The target is a response regulatory domain-containing protein from Alphaproteobacteria, possibly just one domain of it.

Target sequence: MNNSLGHRARILIVEDEPLIALDLEGMLLEADFEVVDIAGTIERALAFIELGKLDAVLLDANLKGVSSAPVAVALAELGLPFLVLSGYAADQQPEAFRAGSYLQKPASPAQIIKLLNDILTEKQV

Starting minibinder: SREVRKMIAHPRMMIRLGQRFIAKKDREIAGLPPGSPRARETQRDRDQVAEKLEGYVASRAAAIAEEAAQ

Predicted complex (target, then binder):
């Protein structure tokens, strides 16, 4: 329940693996989020972020072998909250990811939903 | 029962999401040079989801049959 916004929180999923992206979308919809799009590349993610109709971003740290750190830089500059998913511990990742919350894979649906709600609540102040 | 409805509703939702994903990828492919590396990659992503949908169709059918048997 993300009721502190008065509407379903609008989430961009940044994930290049199609089956993972689909599972994340289903998970978020069952938890009463709105998924505005799935972006599989840095370029598509940045284009969508510029549209300015997002409440938070669920960001995979790696997109087809390329770090998604440039997306994290843009999100931090805009003050948009984000949750990073990575197979590595946070101290092994670019500093840009520190502007968001971080969750090392494997991650359960409950962990992802809780952290998304936490970062959305922190921004309401 | 509520839990049986969830077992039927979840695959139905995933089928809808997968169908939307496939339609989006088909539109992207239509805008790309035929046989280009990007078109082939997009086709592979589309096909992975199409195969996954078969599993959701089967799961939904199994849940419906189990409910009817009780």
């Amino acid at each position: 329940m993300n009721n502190s916004l008065g509407h379903r929180a609008r989430i961009l999923i940044v994930e290049d693996e199609p089956l993972i992206a689909l599972d994340l979308e289903g998970m978020l919809l069952e938890a009463d989020f709105e998924v505005v799009d799935i972006a599989g590349t840095i370029e598509r993610a940045l284009a969508f972020i510029e549209l300015g109709k997002l409440d938070a971003v669920l960001l995979d740290a790696n997109l087809k072998g390329v770090s998604s750190a440039p997306v994290a830089v843009a999100l931090a500059e805009l003050g948009l909250p984000f949750l990073v998913l990575s197979g590595y511990a946070a101290d092994q990742q670019p500093e840009a990811f520190r502007a968001g919350s971080y969750l090392q894979k494997p991650a359960s649906p409950a962990q992802i939903i809780k952290l998304l709600n936490d970062i959305l609540t922190e921004k309401q102040v | 029962s509520r839990e049986v409805r969830k077992m039927i509703a979840h695959p139905r939702m995933m089928i809808r999401l997968g169908q939307r994903f496939i339609a989006k990828k088909d539109r992207e492919i239509a805008g790309l040079p035929p046989g280009s590396p990007r078109a082939r990659e997009t086709q592979r992503d589309r096909d992975q989801v199409a195969e996954k949908l078969e599993g959701y169709v089967a799961s939904r059918a199994a849940a419906i049959a189990e409910e009817a048997a009780q």

Nothing here is measured in an experiment: the structures and the effects on binding are all computational predictions.

Do R12K and K52R together damage the interface?

Prediction: No, they likely benefit binding, and this design becomes the incumbent, the best so far. On the binder's second helix, Lys52 rests against the target's Leu19. Arg52 keeps that contact and adds a salt bridge to the target's Asp23, plausibly through its longer reach. Position 12, on the first helix, makes no lasting contact with either side chain.

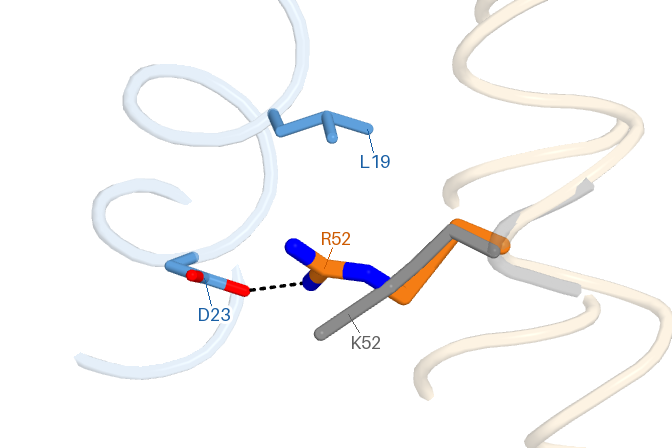
K52R beside the target's Leu19 and Asp23, with the old side chain gray, the new one orange and target residues blue. These views use one predicted model apiece and draw its polar contacts as dashes; the text follows the consensus of the predictions, so the two can differ.

Does G18H affect how the binder holds the target?

Prediction: It seems to: binding improves, and the edit is kept. Gly18, on the first helix, only grazes the target's Leu22, whereas a histidine ring packs against it. The binder's Phe21 and Val49 now meet Leu22 too, and Val49 reaches the target's Pro18, though Met14 loses its hold on Leu22. Better burial of this leucine probably explains the gain.

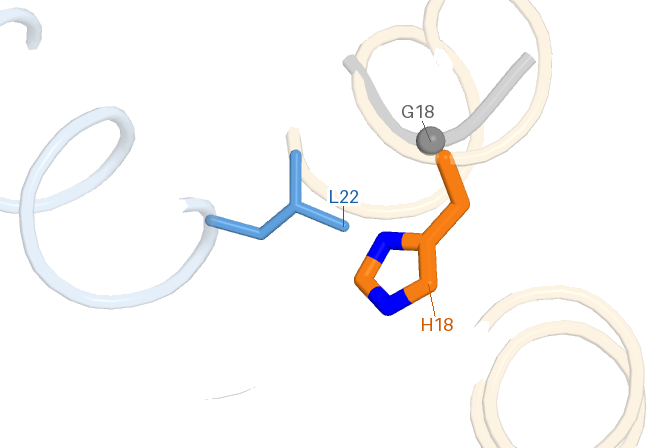
G18H and the target's Leu22.

What are D45V and V49M likely to do to binding?

Prediction: Likely diminish it greatly, so the incumbent stays. Both second-helix residues lie against the target's Pro18, and Val49 also covers Leu22. The edited binder docks differently, with Val45 on the target's Leu29 and Glu30, and Met49 on Leu22, Glu25 and Leu29. Either edit could be responsible.

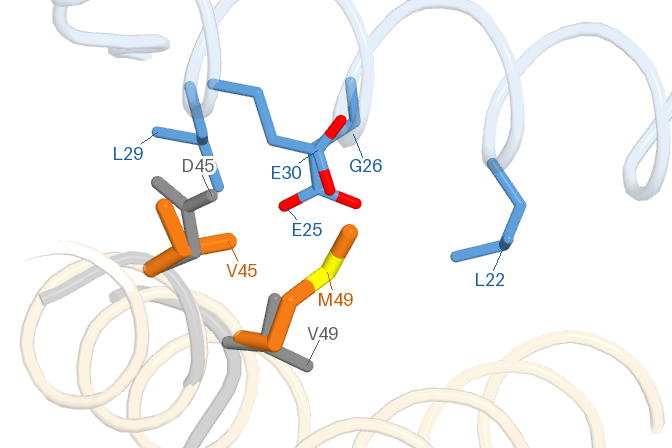
D45V and V49M, with the old binder laid onto the new pose, near the target's Leu22, Glu25 and Leu29.

Does L17I harm the interface?

Prediction: No, binding likely holds, though without a gain the incumbent keeps Leu17. This first-helix leucine lies across the target's Glu25 and Leu29. Isoleucine keeps Glu25 and trades Leu29 for Leu22, apparently an even exchange of hydrophobic contacts.

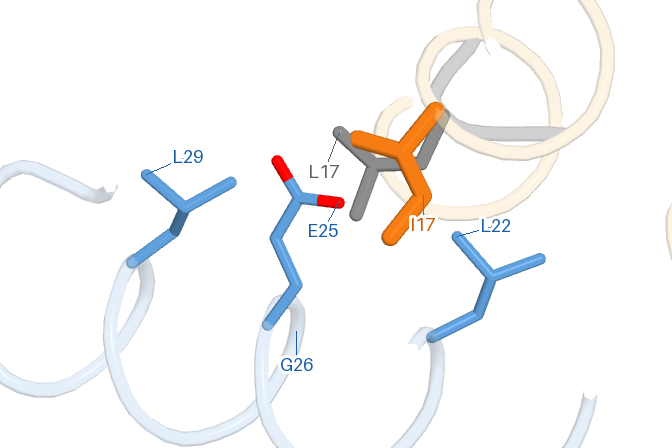
L17I among the target's Leu22, Glu25, Gly26 and Leu29.

Does R52K change how well the binder binds?

Prediction: It seems to: binding weakens, and Arg52 stays. In the incumbent, arginine packs against the target's Leu19, hydrogen-bonds to its backbone and pairs with Asp23. Lysine retains only the packing. Since the charge is the same, arginine's broad guanidinium group seems to matter, which also supports K52R as the useful edit in the first design.

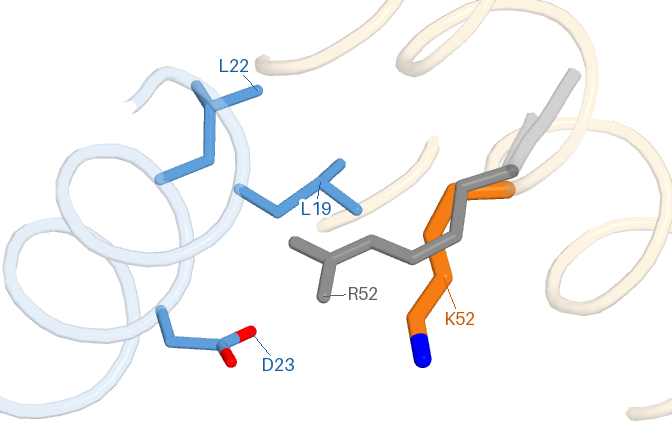
R52K with the target's Leu19, Leu22 and Asp23.

What is D45E likely to do to binding?

Prediction: Likely weaken it severely, and the edit is dropped. The binder's Asp45 sits against the target's Pro18. With glutamate, the same charge on a longer chain, no reliable docking emerges, so there are no new contacts to explain the loss.

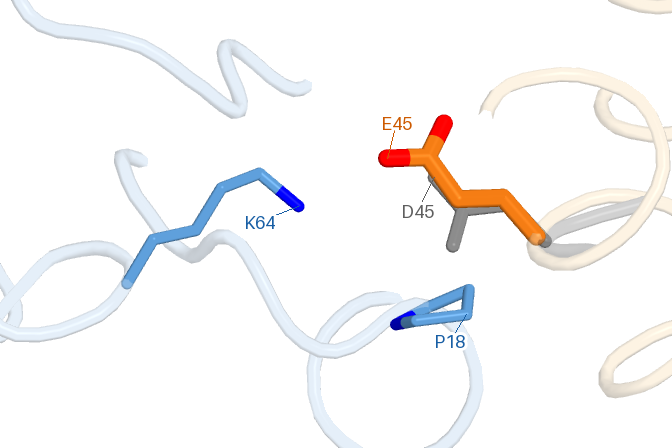
D45E, overlaid on the incumbent's pose, near the target's Pro18 and Lys64.

Does F21R damage the interface?

Prediction: Yes, binding likely suffers badly, so Phe21 remains. Its ring, on the first helix, covers the target's Pro18 and Leu22. The arginine design has no convincing placement, perhaps because a flexible, charged side chain is a poor cover for that nonpolar patch.

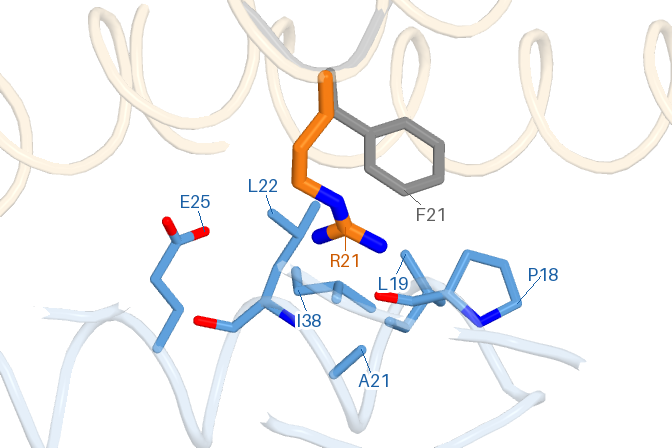
F21R, overlaid on the incumbent's pose, with target residues including Pro18 and Leu22.

Does M7R affect binding?

Prediction: It doesn't appear to, and the incumbent stands. Near the start of the binder's first helix, neither methionine nor arginine keeps contact with the target, so the added charge has no partner there.

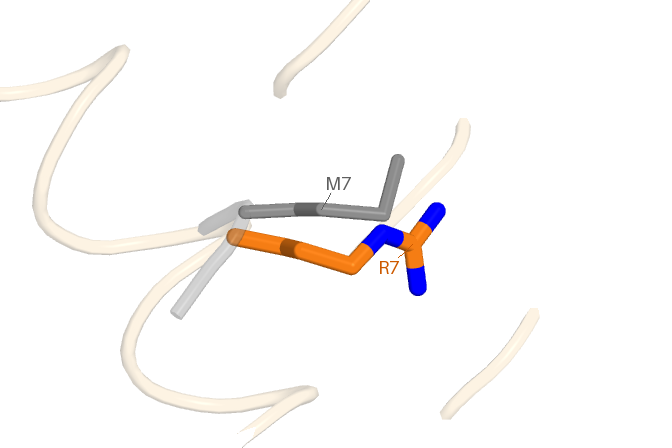
M7R, with no target residue close enough to draw.

What are M14E and F21Y likely to do to binding?

Prediction: Likely reduce it sharply, and neither is kept. The binder's Met14 brushes the target's Leu22, Asp23 and Gly26, while Phe21 covers Pro18 and Leu22. The new design's position is uncertain. Glutamate could be repelled by Asp23, or tyrosine's hydroxyl could be awkward to bury; the pair doesn't tell us which.

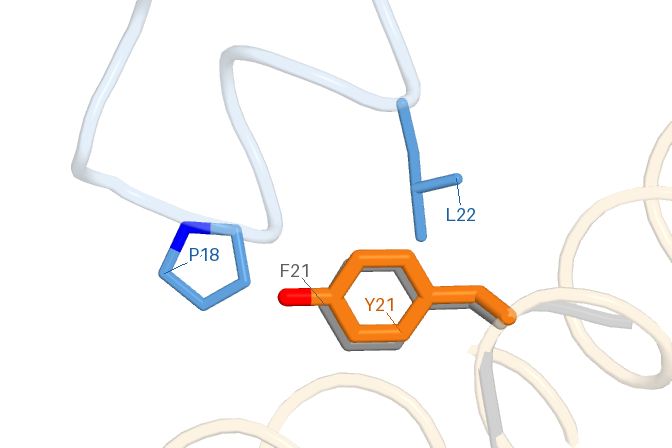
F21Y, overlaid on the incumbent's pose, beside the target's Pro18 and Leu22.

Do L17N, Q48I and R52K hurt the interface?

Prediction: Yes, binding likely suffers heavily, and all three are discarded. Polar Asn17 only skims the target's Glu25 and Leu29, where leucine sits firmly. On the second helix, Ile48 packs against the target's Leu19 more closely than glutamine does, but Lys52 again lacks arginine's polar bonds. R52K alone costs less, so the other edits probably add to the damage.

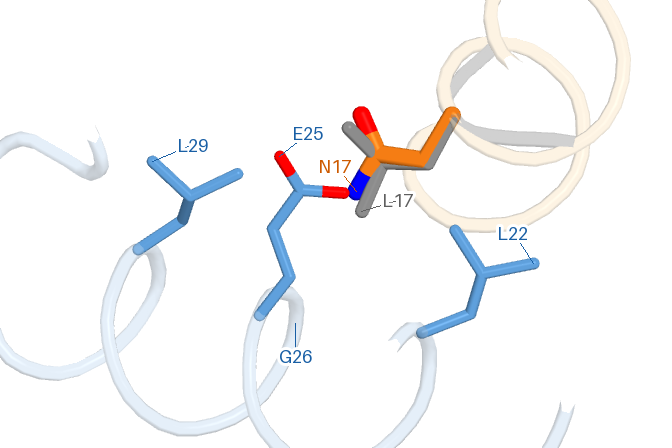
L17N near the target's Leu22, Glu25, Gly26 and Leu29.

Do H18G, F21K and D45E alter binding?

Prediction: They seem to: binding weakens greatly, and the incumbent stays. Two salt bridges appear, from Lys21 to the target's Glu25 and from Glu45 to its Lys64. However, Gly18 gives up the histidine's packing on Leu22, position 21 leaves Pro18, and the binder's Lys24 loses its bridge to Asp37. The new charge pairs apparently cannot make up for these losses.

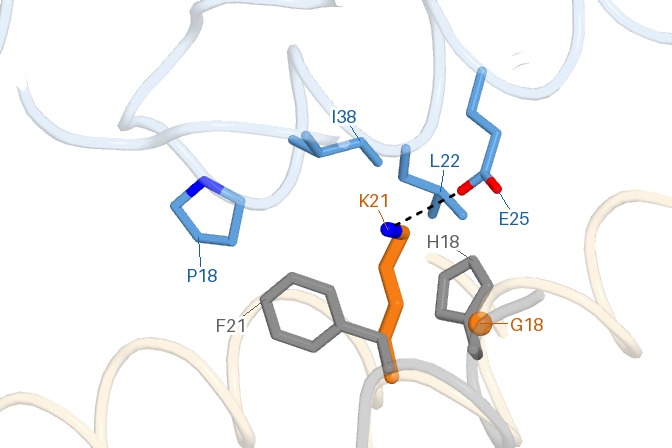
F21K and H18G with the target's Pro18, Leu22, Glu25 and Ile38.

What are L17F, R52Q and Y56W likely to do to binding?

Prediction: Likely diminish it a great deal, so none carries forward. No dependable complex is found. Glutamine cannot form Arg52's salt bridge with the target's Asp23, and phenylalanine may be too bulky for Leu17's place by Glu25 and Leu29. The binder's Tyr56, on the second helix, has no steady contact to lose. The blame can't be divided among them.

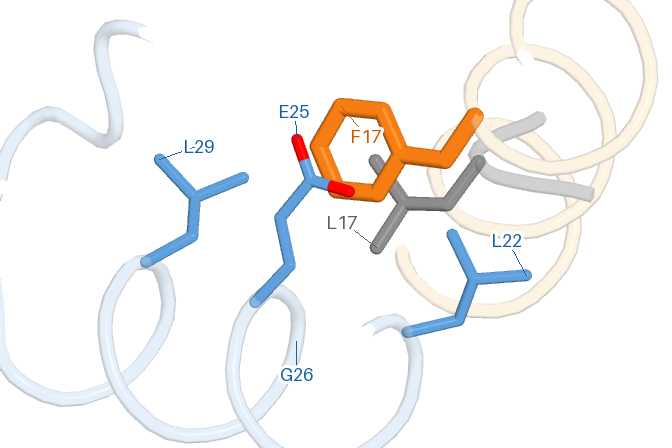
L17F, overlaid on the incumbent's pose, near the target's Leu22, Glu25 and Leu29.

Do M14F and L17V damage the interface?

Prediction: Yes, binding likely drops steeply, and both are set aside. Phe14 loses even methionine's light contacts, and the shorter Val17 touches the target's Glu25 but not Leu29. The binder's Met13, Glu41 and Val49 also lose packing against Gly26, Lys64 and Pro18, respectively, suggesting a looser fit along both helices.

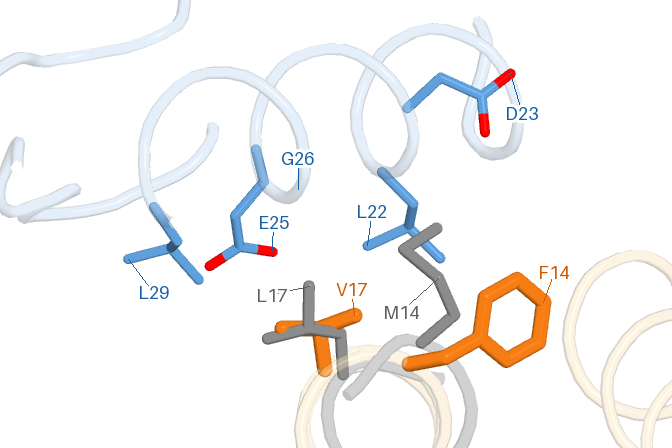
L17V and M14F with target residues including Leu22, Glu25 and Leu29.

Do L17E, Q48K and V49L affect how the binder binds?

Prediction: They seem to: binding is much weaker, and the incumbent remains. The binder settles elsewhere. Glu17 moves to the target's Leu19, Lys48 bonds with Glu34 and the Val35 backbone, and Leu49 only grazes Leu22 and Glu25. An acid at position 17 would face the target's Glu25 in the old arrangement, which may contribute to the shift.

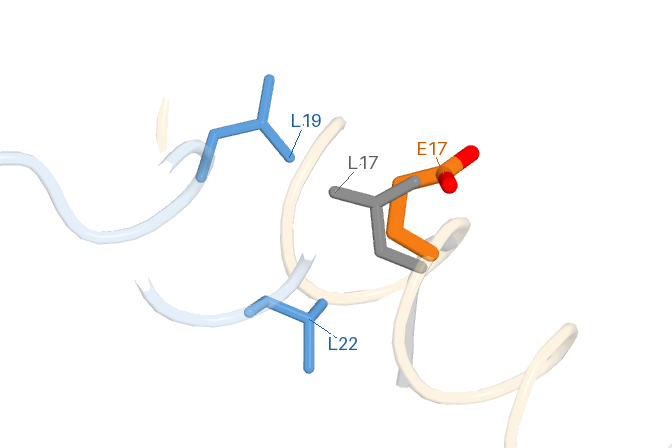
L17E, with the old binder laid onto the new pose, near the target's Leu19 and Leu22.

What are M13R and R52Y likely to do to binding?

Prediction: Likely cut it drastically, and neither is retained. The binder's Met13, on the first helix, lies over the target's Gly26 and Glu30, and Arg52 bonds to Leu19 and Asp23. With both replaced, the docking is unresolved. Tyrosine can't supply the salt bridge, though losing methionine's packing may matter too.

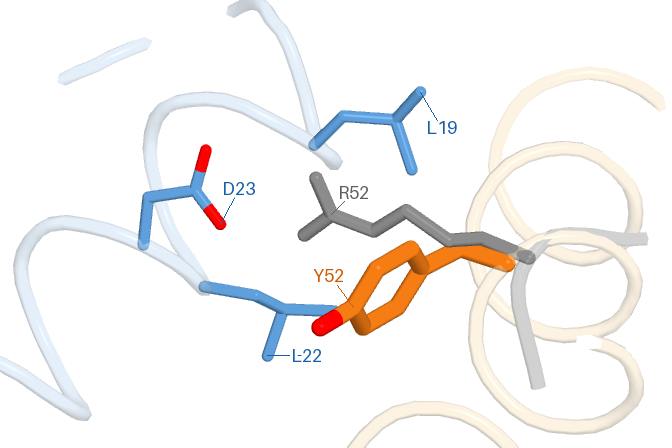
R52Y, overlaid on the incumbent's pose, by the target's Leu19, Leu22 and Asp23.

Do M13G, M14L and R20Y harm the interface?

Prediction: Yes, binding likely suffers greatly, leaving the incumbent in place. Again no placement is trustworthy. Glycine removes the side chain covering the target's Gly26 and can destabilize a helix, while tyrosine removes the salt bridge from the binder's Arg20 to the target's Glu25. The effect of Leu14 can't be separated from these.

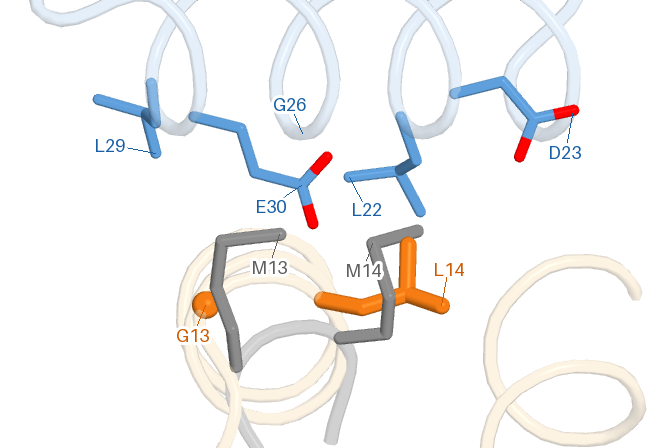
M14L and M13G, overlaid on the incumbent's pose, with target residues including Leu22, Gly26 and Glu30.

Do K24R, K25L and R60Y affect binding?

Prediction: They seem to: binding improves, and all three carry forward. On the first helix, Arg24 keeps lysine's salt bridge to the target's loop residue Asp37 and adds a hydrogen bond to the Ile38 backbone, though it remains near the like-charged Arg44. The binder's Phe21 also gains Ile38, while Val49 loses Pro18. Positions 25 and 60 make no steady contact before or after, so Arg24 is a plausible contributor, but it isn't tested alone.

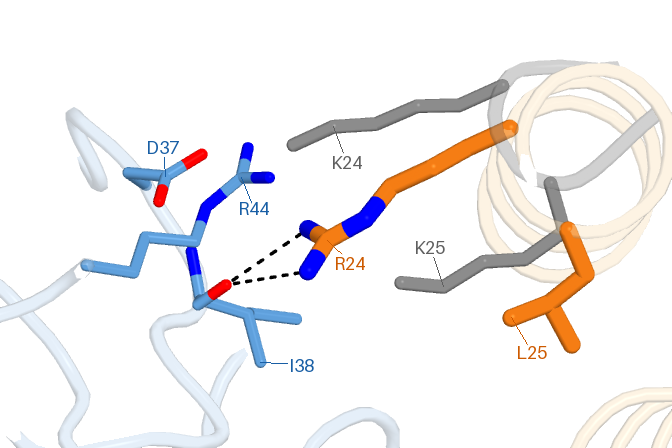
K24R and K25L near the target's Asp37, Ile38 and Arg44.

That design is the best overall, predicted to bind far better than the start, with a confidently modelled interface. It carries R12K, G18H, K24R, K25L, K52R and R60Y.

Final sequence: SREVRKMIAHPKMMIRLHQRFIARLDREIAGLPPGSPRARETQRDRDQVAERLEGYVASYAAAIAEEAAQ

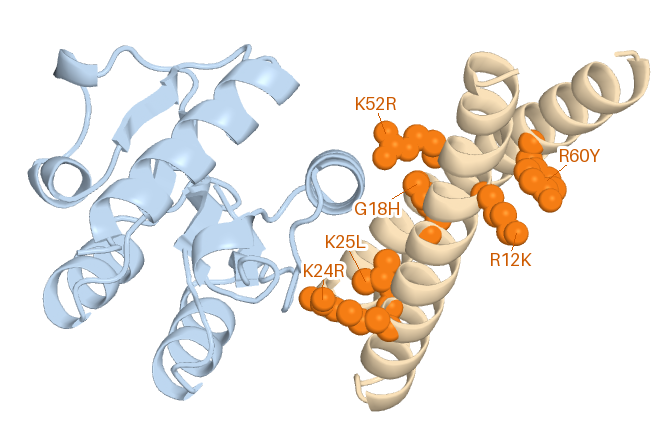
The whole final complex, with the target pale blue, the binder pale orange and the side chains that differ from the start as orange spheres.

For this target, the predictions favor close packing over its helical residues Pro18, Leu22 and Leu29. On the binder, that means histidine at 18, phenylalanine at 21, leucine or isoleucine at 17, and keeping Met13, Asp45 and Val49. Around that patch, they favor arginines that reach both an acid and the target's backbone: Arg52 to Asp23 and Leu19, and, less certainly, Arg24 to Asp37 and Ile38. The binder's His10 and Glu41 add polar links to the target's Glu30 and Lys64.

The predictions argue against arginine at 21, glutamate at 45, lysine at 52 and glycine at 18. Polar or differently sized residues at 17, and replacements at 13, 14 and 49, also fare poorly, but appear only alongside other edits, so those warnings are less certain.